Scientist: The target is a bacterial HEPN domain-containing protein, with this sequence: MKEFAATEWQRALRTLASGSQLVDTDPDSAASRAYYAAFHALTALFALRGQTFSKHSALRGALHRELIKTGQWSADIGRSYDFLIDMRETGDYGGLISVSQNDAGMALAKAESIIEAVKQYCPEFA

The starting nanobody, numbered sequentially along its chain, is: EVQLVESGGGLVQAGGSLRLSCVASGITISDHLMAWYRQPPGNERDWVATIFSSYTYYADSVKGRFTVSRDNAKNTLYLQMNSLEPEDTATYYCWDFRNPIWGQGTLVTVSS

In silico complex, binder last:
């Protein structure tokens, strides 16, 4: 679990950096990378707590139930993760409407906020 | 209200060094996800470096030569550029992902 958590943490960091490269040239992909960066960071956190998930919705549920509704994290973090879910869905299925450069940048900034919250919560990632 | 102002560009010989500054006003950039980009004359804007928290990432073309850093007390992002090459000639921009407004940039010209 600690080794898996460390691997997921490093993946979160690299994925955020990868998304930041794309905001100008491929905002849809940048938004998708922002979502996955946050997803990997939360996966790392819950893995340190002995929890793994087979579905993305289970991870979202655990975030809201265990960290947001308990008051350990502000509701803004929960809204940020839900925004990332929406942006990923838009980028993956957007038809004629793609993610804007500004929305992709915002997605990356929100993912960074979640990564920072995980870093503060988990001394192992300091 | 929110501004990012790049400075420190200029003309330099190949092999030289420059330090670029990006001063923020109207926001505090402490620990923000930020990046440096550059636009070579007549070309698209290219990613150079990203910083968030204590982590830094670089384009392959600049690894080992460029260093991004931040001074939170001065609300300033830096790009130290060493071993400059003519291919580094570009207008350099900083960007705060929370405030995605492009500034004027600062021109770096590297002569052979």
């Amino acid at each position: 679990m600690k080794e898996f958590a460390a691997t997921e943490w490093q993946r979160a960091l690299r994925t955020l950096a990868s998304g930041s490269q794309l905001v100008d040239t491929d905002p849809d992909s940048a938004a998708s990378r922002a979502y996955y960066a946050a997803f990997h960071a939360l996966t790392a956190l819950f893995a340190l707590r002995g929890q793994t998930f087979s579905k993305h919705s289970a991870l979202r549920g655990a975030l809201h139930r265990e960290l947001i509704k308990t008051g350990q994290w502000s509701a803004d973090i929960g809204r940020s993760y839900d925004f990332l879910i929406d942006m990923r869905e838009t980028g993956d299925y957007g038809g004629l409407i793609s993610v804007s450069q500004n929305d992709a940048g915002m997605a990356l900034a929100k993912a960074e906020s979640i990564i920072e919250a995980v870093k503060q919560y988990c001394p192992e990632f300091a | 209200e929110v501004q990012l102002v790049e400075s420190g560009g200029g003309l330099v010989q190949a092999g030289g060094s420059l330090r670029l500054s990006c001063v923020a006003s109207g926001i505090t950039i402490s620990d923000h996800l930020m990046a440096w980009y550059r636009q070579p004359p007549g070309n698209e804007r290219d990613w150079v470096a990203t910083i968030f928290s204590s982590y830094t990432y670089y384009a392959d073309s600049v690894k080992g030569r460029f260093t991004v850093s931040r001074d939170n007390a001065k609300n300033t992002l830096y790009l130290q550029m060493n071993s400059l090459e003519p291919e580094d000639t570009a207008t350099y921009y900083c960007w705060d992902f929370r405030n995605p407004i492009w500034g004027q940039g600062t021109l770096v010209t590297v002569s052979s």

Colleague: All structures and effects on binding here come from prediction, and none from laboratory measurement.

Scientist: What does D31Y, in the nanobody's CDR1, do?

Colleague: Predicted binding is reduced. D31 only grazes the target's E112, and tyrosine does no more. The binder's framework W102 gains packing against the target's Q101, but the contacts don't explain the decline. The starting design remains the current lead.

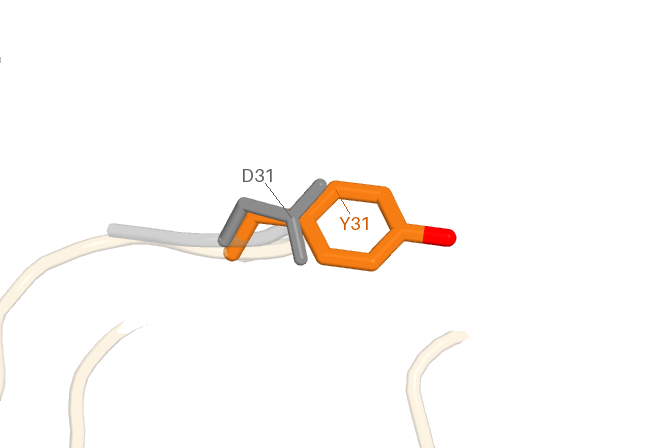
Close-up of D31Y, with the old side chain gray and the new one orange; target residues, blue in these views, are too distant to appear here. Each close-up shows one of several predicted models, with close polar atoms joined by dashes; the discussion ignores those that don't recur across predictions.

Scientist: And Y57V, in CDR2?

Colleague: The modelled interface deteriorates sharply. Valine still touches the target's A17, as tyrosine does, but other contacts rearrange. The binder's F52 gains A17 while losing the target's L13, its L33 loses L16, and its S53 loses a hydrogen bond to K119. The aromatic ring may help seat the surrounding residues, so we keep it.

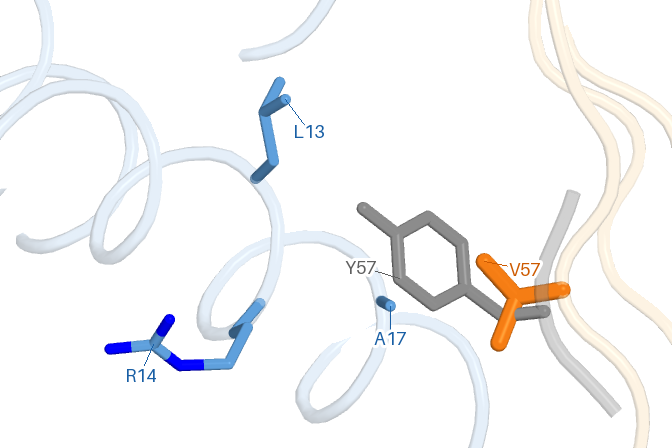
Y57V with the target's L13, R14 and A17.

Scientist: What happens with L33R in CDR1?

Colleague: This mutation is predicted to diminish binding greatly. L33 lies against the target's L16, L108 and E112, whereas the arginine mutant has no reliable placement on the target. Arginine could in principle pair with E112, but a long, charged side chain probably suits the two leucines poorly.

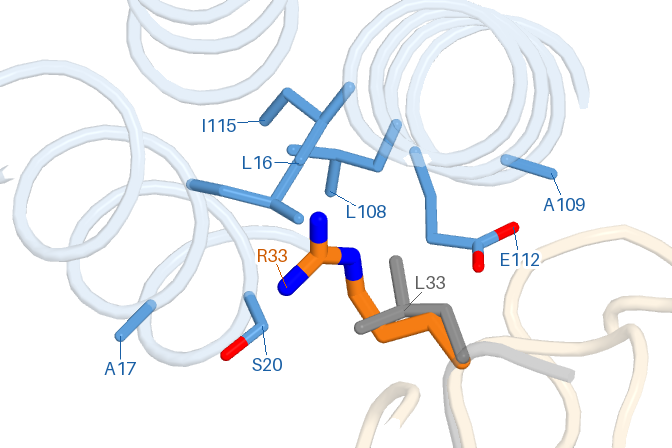
L33R overlaid on the earlier pose, with target residues including L16, L108 and E112.

Scientist: How does T50R, in CDR2, compare?

Colleague: It is far inferior by the score. T50 both packs against the target's S20 and hydrogen bonds to it. With arginine, the prediction cannot settle on a binding arrangement. My inference is that such a long side chain doesn't fit where threonine sits close to the target helix.

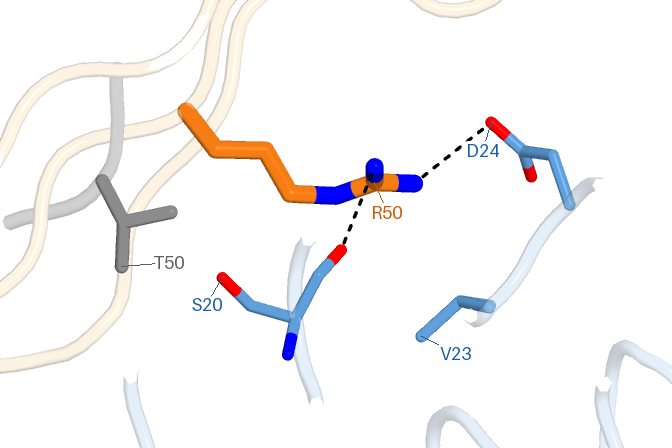
T50R with the target's S20, V23 and D24.

Scientist: And T50S at the same position?

Colleague: The modelled interaction gets much weaker, and the docking is again uncertain. Serine retains a hydroxyl that could bond to the target's S20, but lacks threonine's methyl group. That suggests the hydroxyl alone is insufficient, and that the branched shape helps with packing or with aiming the hydrogen bond.

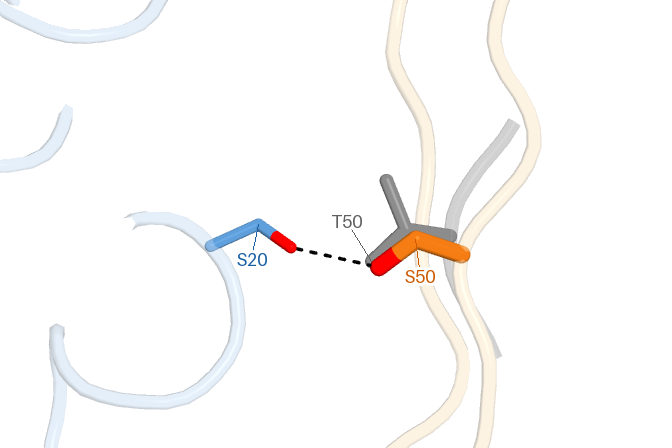
T50S beside the target's S20.

Scientist: What about L33W?

Colleague: Predicted binding is greatly reduced. Leucine's contacts with the target's L16, L108 and E112 give way to a complex too uncertain to interpret. Tryptophan is hydrophobic but much bulkier. Taken with the arginine result, this suggests the site prefers a nonpolar side chain of moderate size.

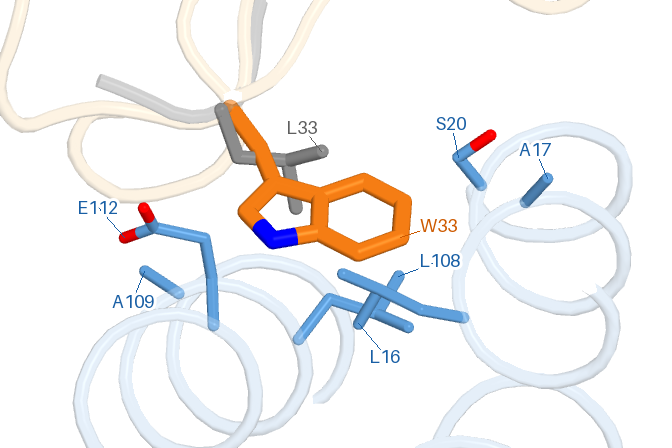
L33W overlaid on the earlier pose, with target residues including L16, L108 and E112.

Scientist: How does T50V fare?

Colleague: The modelled interface deteriorates badly, leaving no trustworthy pose. Valine has nearly the shape of threonine but cannot make its side-chain hydrogen bond to the target's S20. Serine offers the hydroxyl and valine the branch, so the position seems to need both together. The starting design is still the current lead.

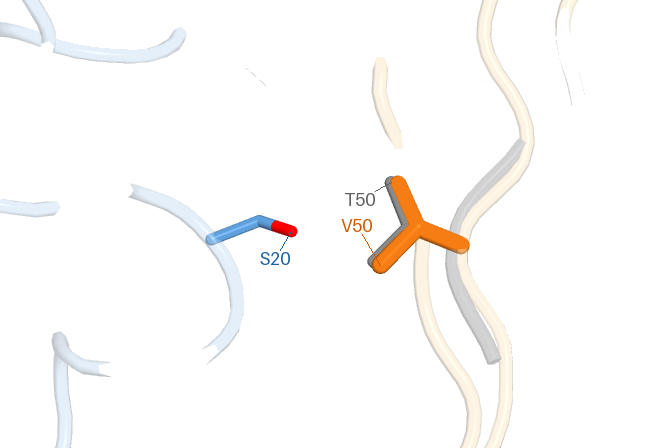
T50V overlaid on the earlier pose, beside the target's S20.

Scientist: What comes of H32R, in CDR1?

Colleague: Predicted binding is greatly improved, and this mutant becomes the current lead. H32 has no consistent contact with the target, and R32 merely brushes its E112, but the nanobody shifts position. The binder's D31 gains a salt bridge to the target's K119, the L33 backbone hydrogen bonds to E112, and T50 packs against A17. In exchange, L33 leaves the target's L108, and two framework contacts go: Y37's hydrogen bond to the S20 backbone and R45's salt bridge to D24.

Scientist: So how does the arginine act?

Colleague: Probably indirectly. Its positive charge may suit the acidic surface around the target's E112, but the benefit seems to come from the new seating of the whole binder.

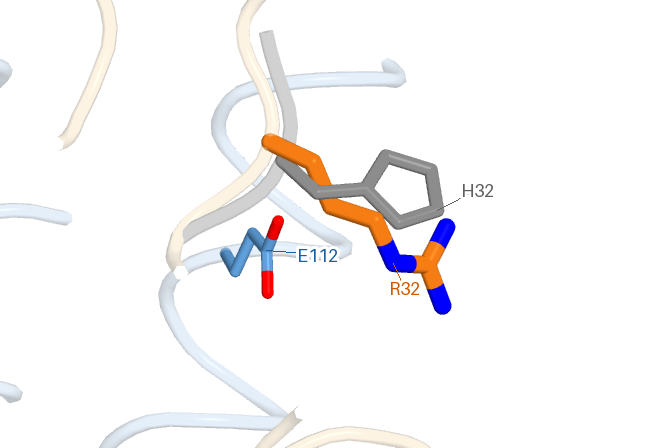
H32R near the target's E112, with the old binder overlaid on the new pose.

Scientist: With R32 in place, what does R98E do in CDR3?

Colleague: It is predicted to diminish binding severely. R98 rests on the target's A109 and E112, while glutamate touches M106 instead, plausibly repelled by E112. The pose moves too. The binder's L33, Y37 and R45 recover their starting contacts, and the ones that D31, the L33 backbone and T50 gained with H32R disappear.

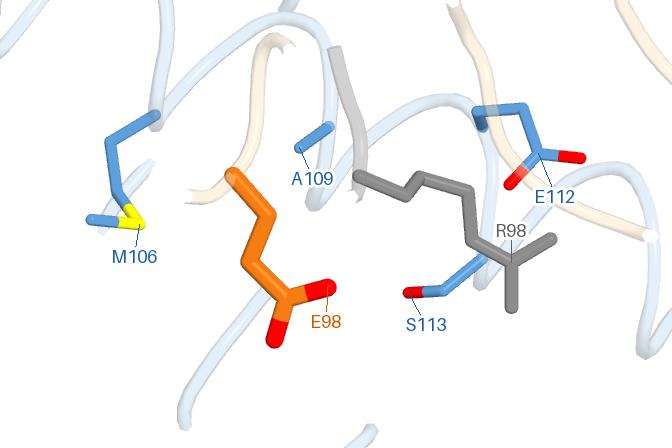
R98E with the target's M106, A109, E112 and S113.

Scientist: What is the result for Y57I?

Colleague: The mutant is far inferior by the score. In the current lead, Y57 covers the target's A17 and S18, and with isoleucine no dependable complex emerges. Both valine and isoleucine are branched and aliphatic, so I infer that neither replaces the reach and flat face of tyrosine. Its hydroxyl could also matter.

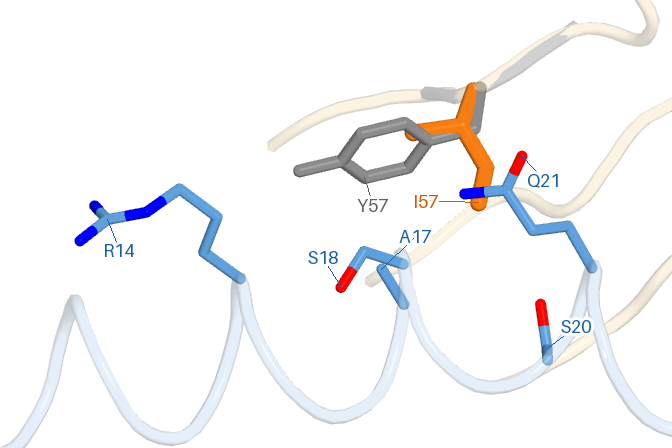
Y57I overlaid on the earlier pose, with target residues including A17 and S18.

Scientist: And R98H?

Colleague: The modelled interaction gets considerably weaker. Histidine keeps arginine's packing on the target's A109 and even hydrogen bonds to E112. Yet the binder slides back toward its starting contacts, as with R98E, losing the salt bridge from its D31 to the target's K119 among others. A shorter, mostly neutral side chain apparently cannot hold the current lead's pose.

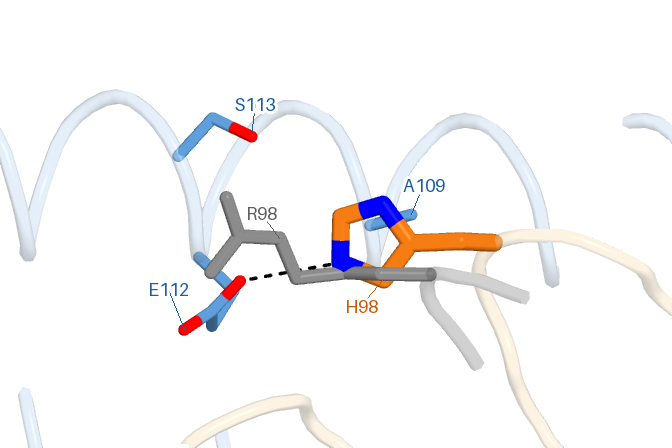
R98H with the target's A109, E112 and S113.

Scientist: What does F52M do in CDR2?

Colleague: Predicted binding is heavily reduced. F52 sits in a hydrophobic patch made of the target's L13, L16, A17 and I115, and the methionine mutant cannot be placed with any certainty. Methionine is also nonpolar, but its thin, flexible chain probably fills the patch less well than a rigid ring.

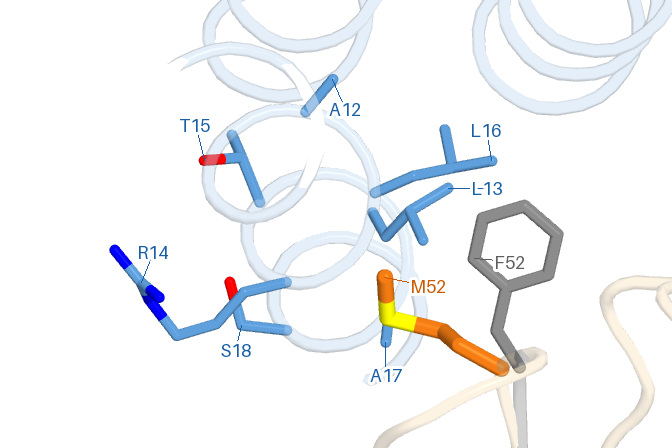
F52M overlaid on the earlier pose, with target residues including L13, L16 and A17.

Scientist: How about T50Y?

Colleague: The modelled interface deteriorates markedly, and the binder's position becomes uncertain. In the current lead, T50 packs on the target's A17 and hydrogen bonds to S20. Tyrosine carries its hydroxyl at the far end of a large ring, likely too far out for that bond and too bulky for the space.

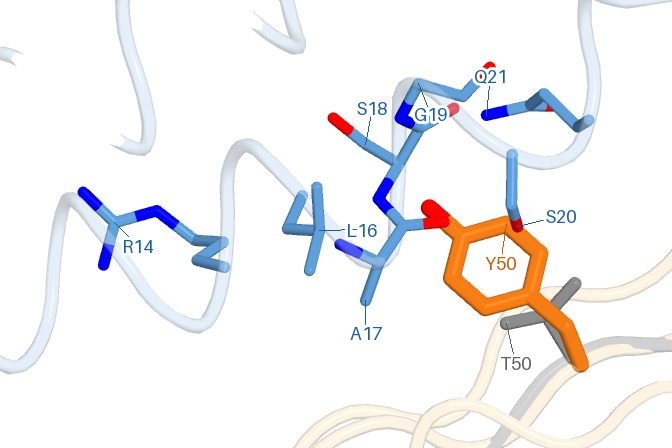
T50Y overlaid on the earlier pose, with target residues including A17, S20 and Q21.

Scientist: What happens with S53P, also in CDR2?

Colleague: This mutation is predicted to diminish binding substantially. S53 makes only glancing contact with the target's L13, yet proline leaves no credible docking. Losing so slight a contact hardly explains that. Proline restricts the backbone and removes its amide hydrogen, so it may distort the loop that presents the binder's F52.

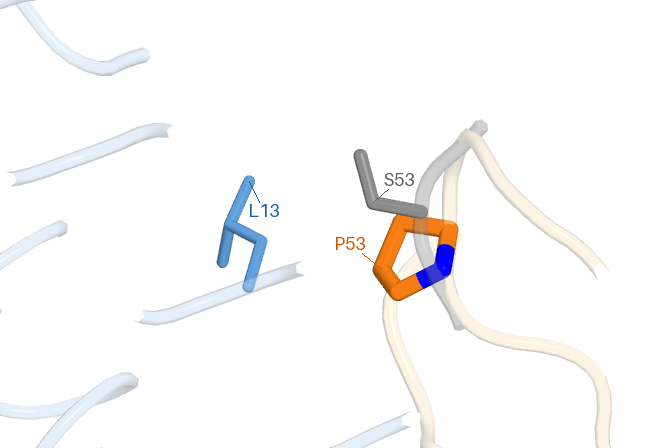
S53P overlaid on the earlier pose, beside the target's L13.

Scientist: And F52H?

Colleague: By the score it is far inferior. Phenylalanine's packing on the target's L13, L16, A17 and I115 is replaced by an unreliable arrangement. Histidine is a ring, but smaller and polar. Together with methionine, it suggests that this patch wants both aromatic shape and nonpolar character.

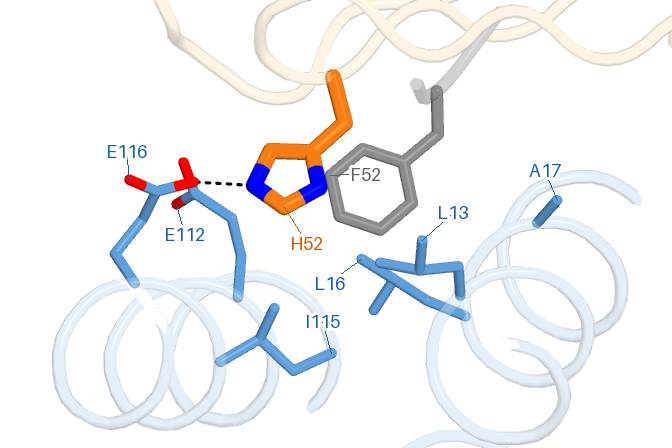
F52H with target residues including L13, L16, A17 and I115.

Scientist: What does R32Y give?

Colleague: The modelled interaction gets much weaker. Tyrosine skims the target's E112 just as arginine does, but the binder returns toward its starting contacts. Its Y37 and R45 re-engage, while its D31 loses the target's K119, the L33 backbone loses E112 and T50 loses A17. Neither histidine nor tyrosine supports the shifted pose, which points to arginine's charge or reach. R32 stays.

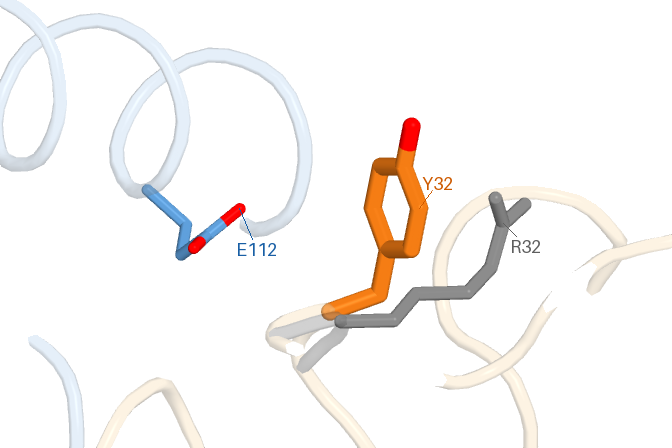
R32Y near the target's E112, with the old binder overlaid on the new pose.

Scientist: What about F97L, in CDR3?

Colleague: Predicted binding is strongly reduced. F97 lies against the target's S20 and L108, bridging two helices, and with leucine the binding mode is left in doubt. The smaller aliphatic side chain presumably cannot cover the same span.

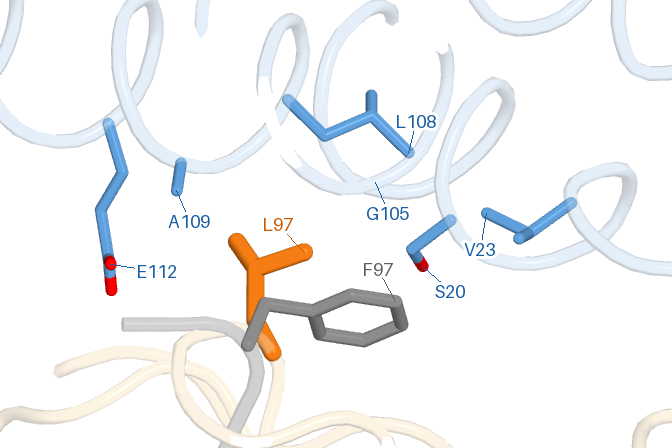
F97L with target residues including S20, V23, G105 and L108.

Scientist: How does R98K do?

Colleague: The modelled interface deteriorates greatly. Lysine keeps the positive charge and the packing on the target's A109 and E112, and the only visible loss is between the binder's T50 and the target's A17. The contacts don't account for so large a drop. Since glutamate, histidine and lysine all fall short, arginine's broad guanidinium group may matter beyond its charge.

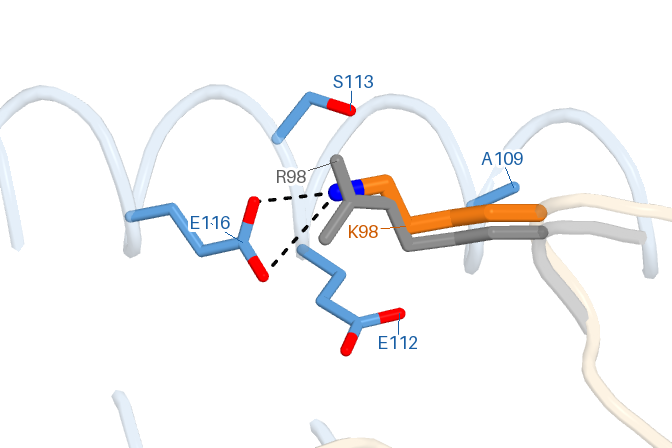
R98K with the target's A109, E112, S113 and E116.

Scientist: And S53E?

Colleague: It is predicted to boost binding, and the mutant becomes the current lead. Where serine just brushes the target's L13, glutamate packs against it and forms a salt bridge with K119. Its methylene groups plausibly suit the leucine while its carboxylate reaches the lysine. Elsewhere, the binder's R98 gains a hydrogen bond to the target's S113 and a salt bridge to E116, which may contribute too.

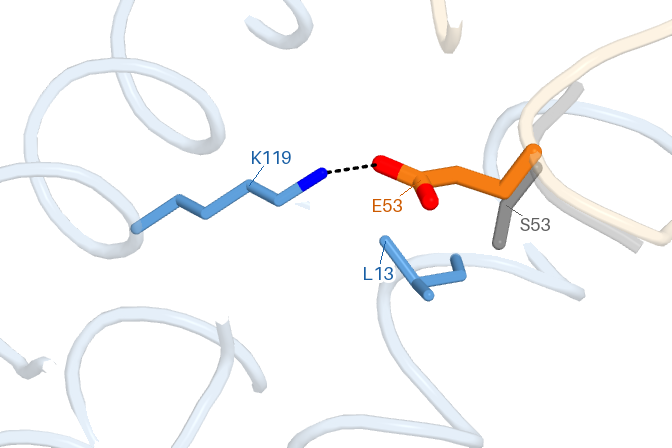
S53E with the target's L13 and K119.

Scientist: Which design comes out best overall?

Colleague: The one carrying H32R and S53E, which is far superior to the start by the score and has a confidently predicted interface. Its sequence is: EVQLVESGGGLVQAGGSLRLSCVASGITISDRLMAWYRQPPGNERDWVATIFESYTYYADSVKGRFTVSRDNAKNTLYLQMNSLEPEDTATYYCWDFRNPIWGQGTLVTVSS

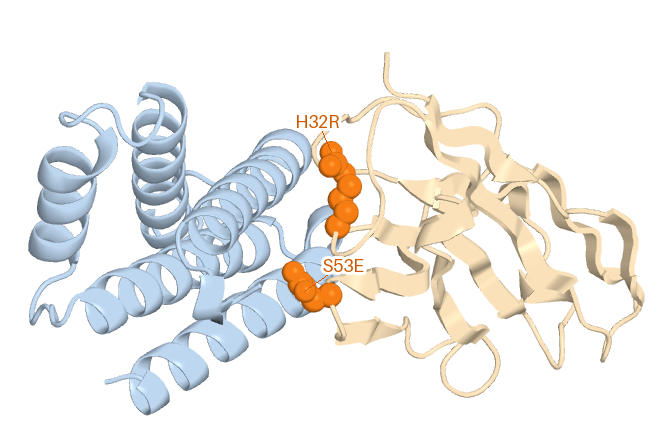
The whole final complex, with the target pale blue, the binder pale orange and the side chains that differ from the start as orange spheres.

Scientist: What does this target want from a binder?

Colleague: The predictions favor close-fitting nonpolar side chains against its helices. That means F52 on the target's L13, L16, A17 and I115, L33 on its L16, Y57 over its A17 and S18, and F97 between its S20 and L108. Binder position 50 needs a small, branched side chain with a hydroxyl for the target's S20, and only threonine serves among those tried.

Around that core, they favor complementary charges. The binder's D31 and E53 pair with the target's K119, its R98 reaches the target's S113 and E116, and its R32 appears to support the pose from near the target's E112. The binder's W47 and Y55 also touch the target, and its D96 sits near the like-charged E112, but these three are untested.

The predictions argue against larger residues at binder positions 33 and 50, replacing the aromatics at 52, 57 and 97, proline at 53, and giving up either arginine at 32 or 98. Even conservative swaps such as T50S and R98K are costly in the models, so shape appears to count here as well as chemical class.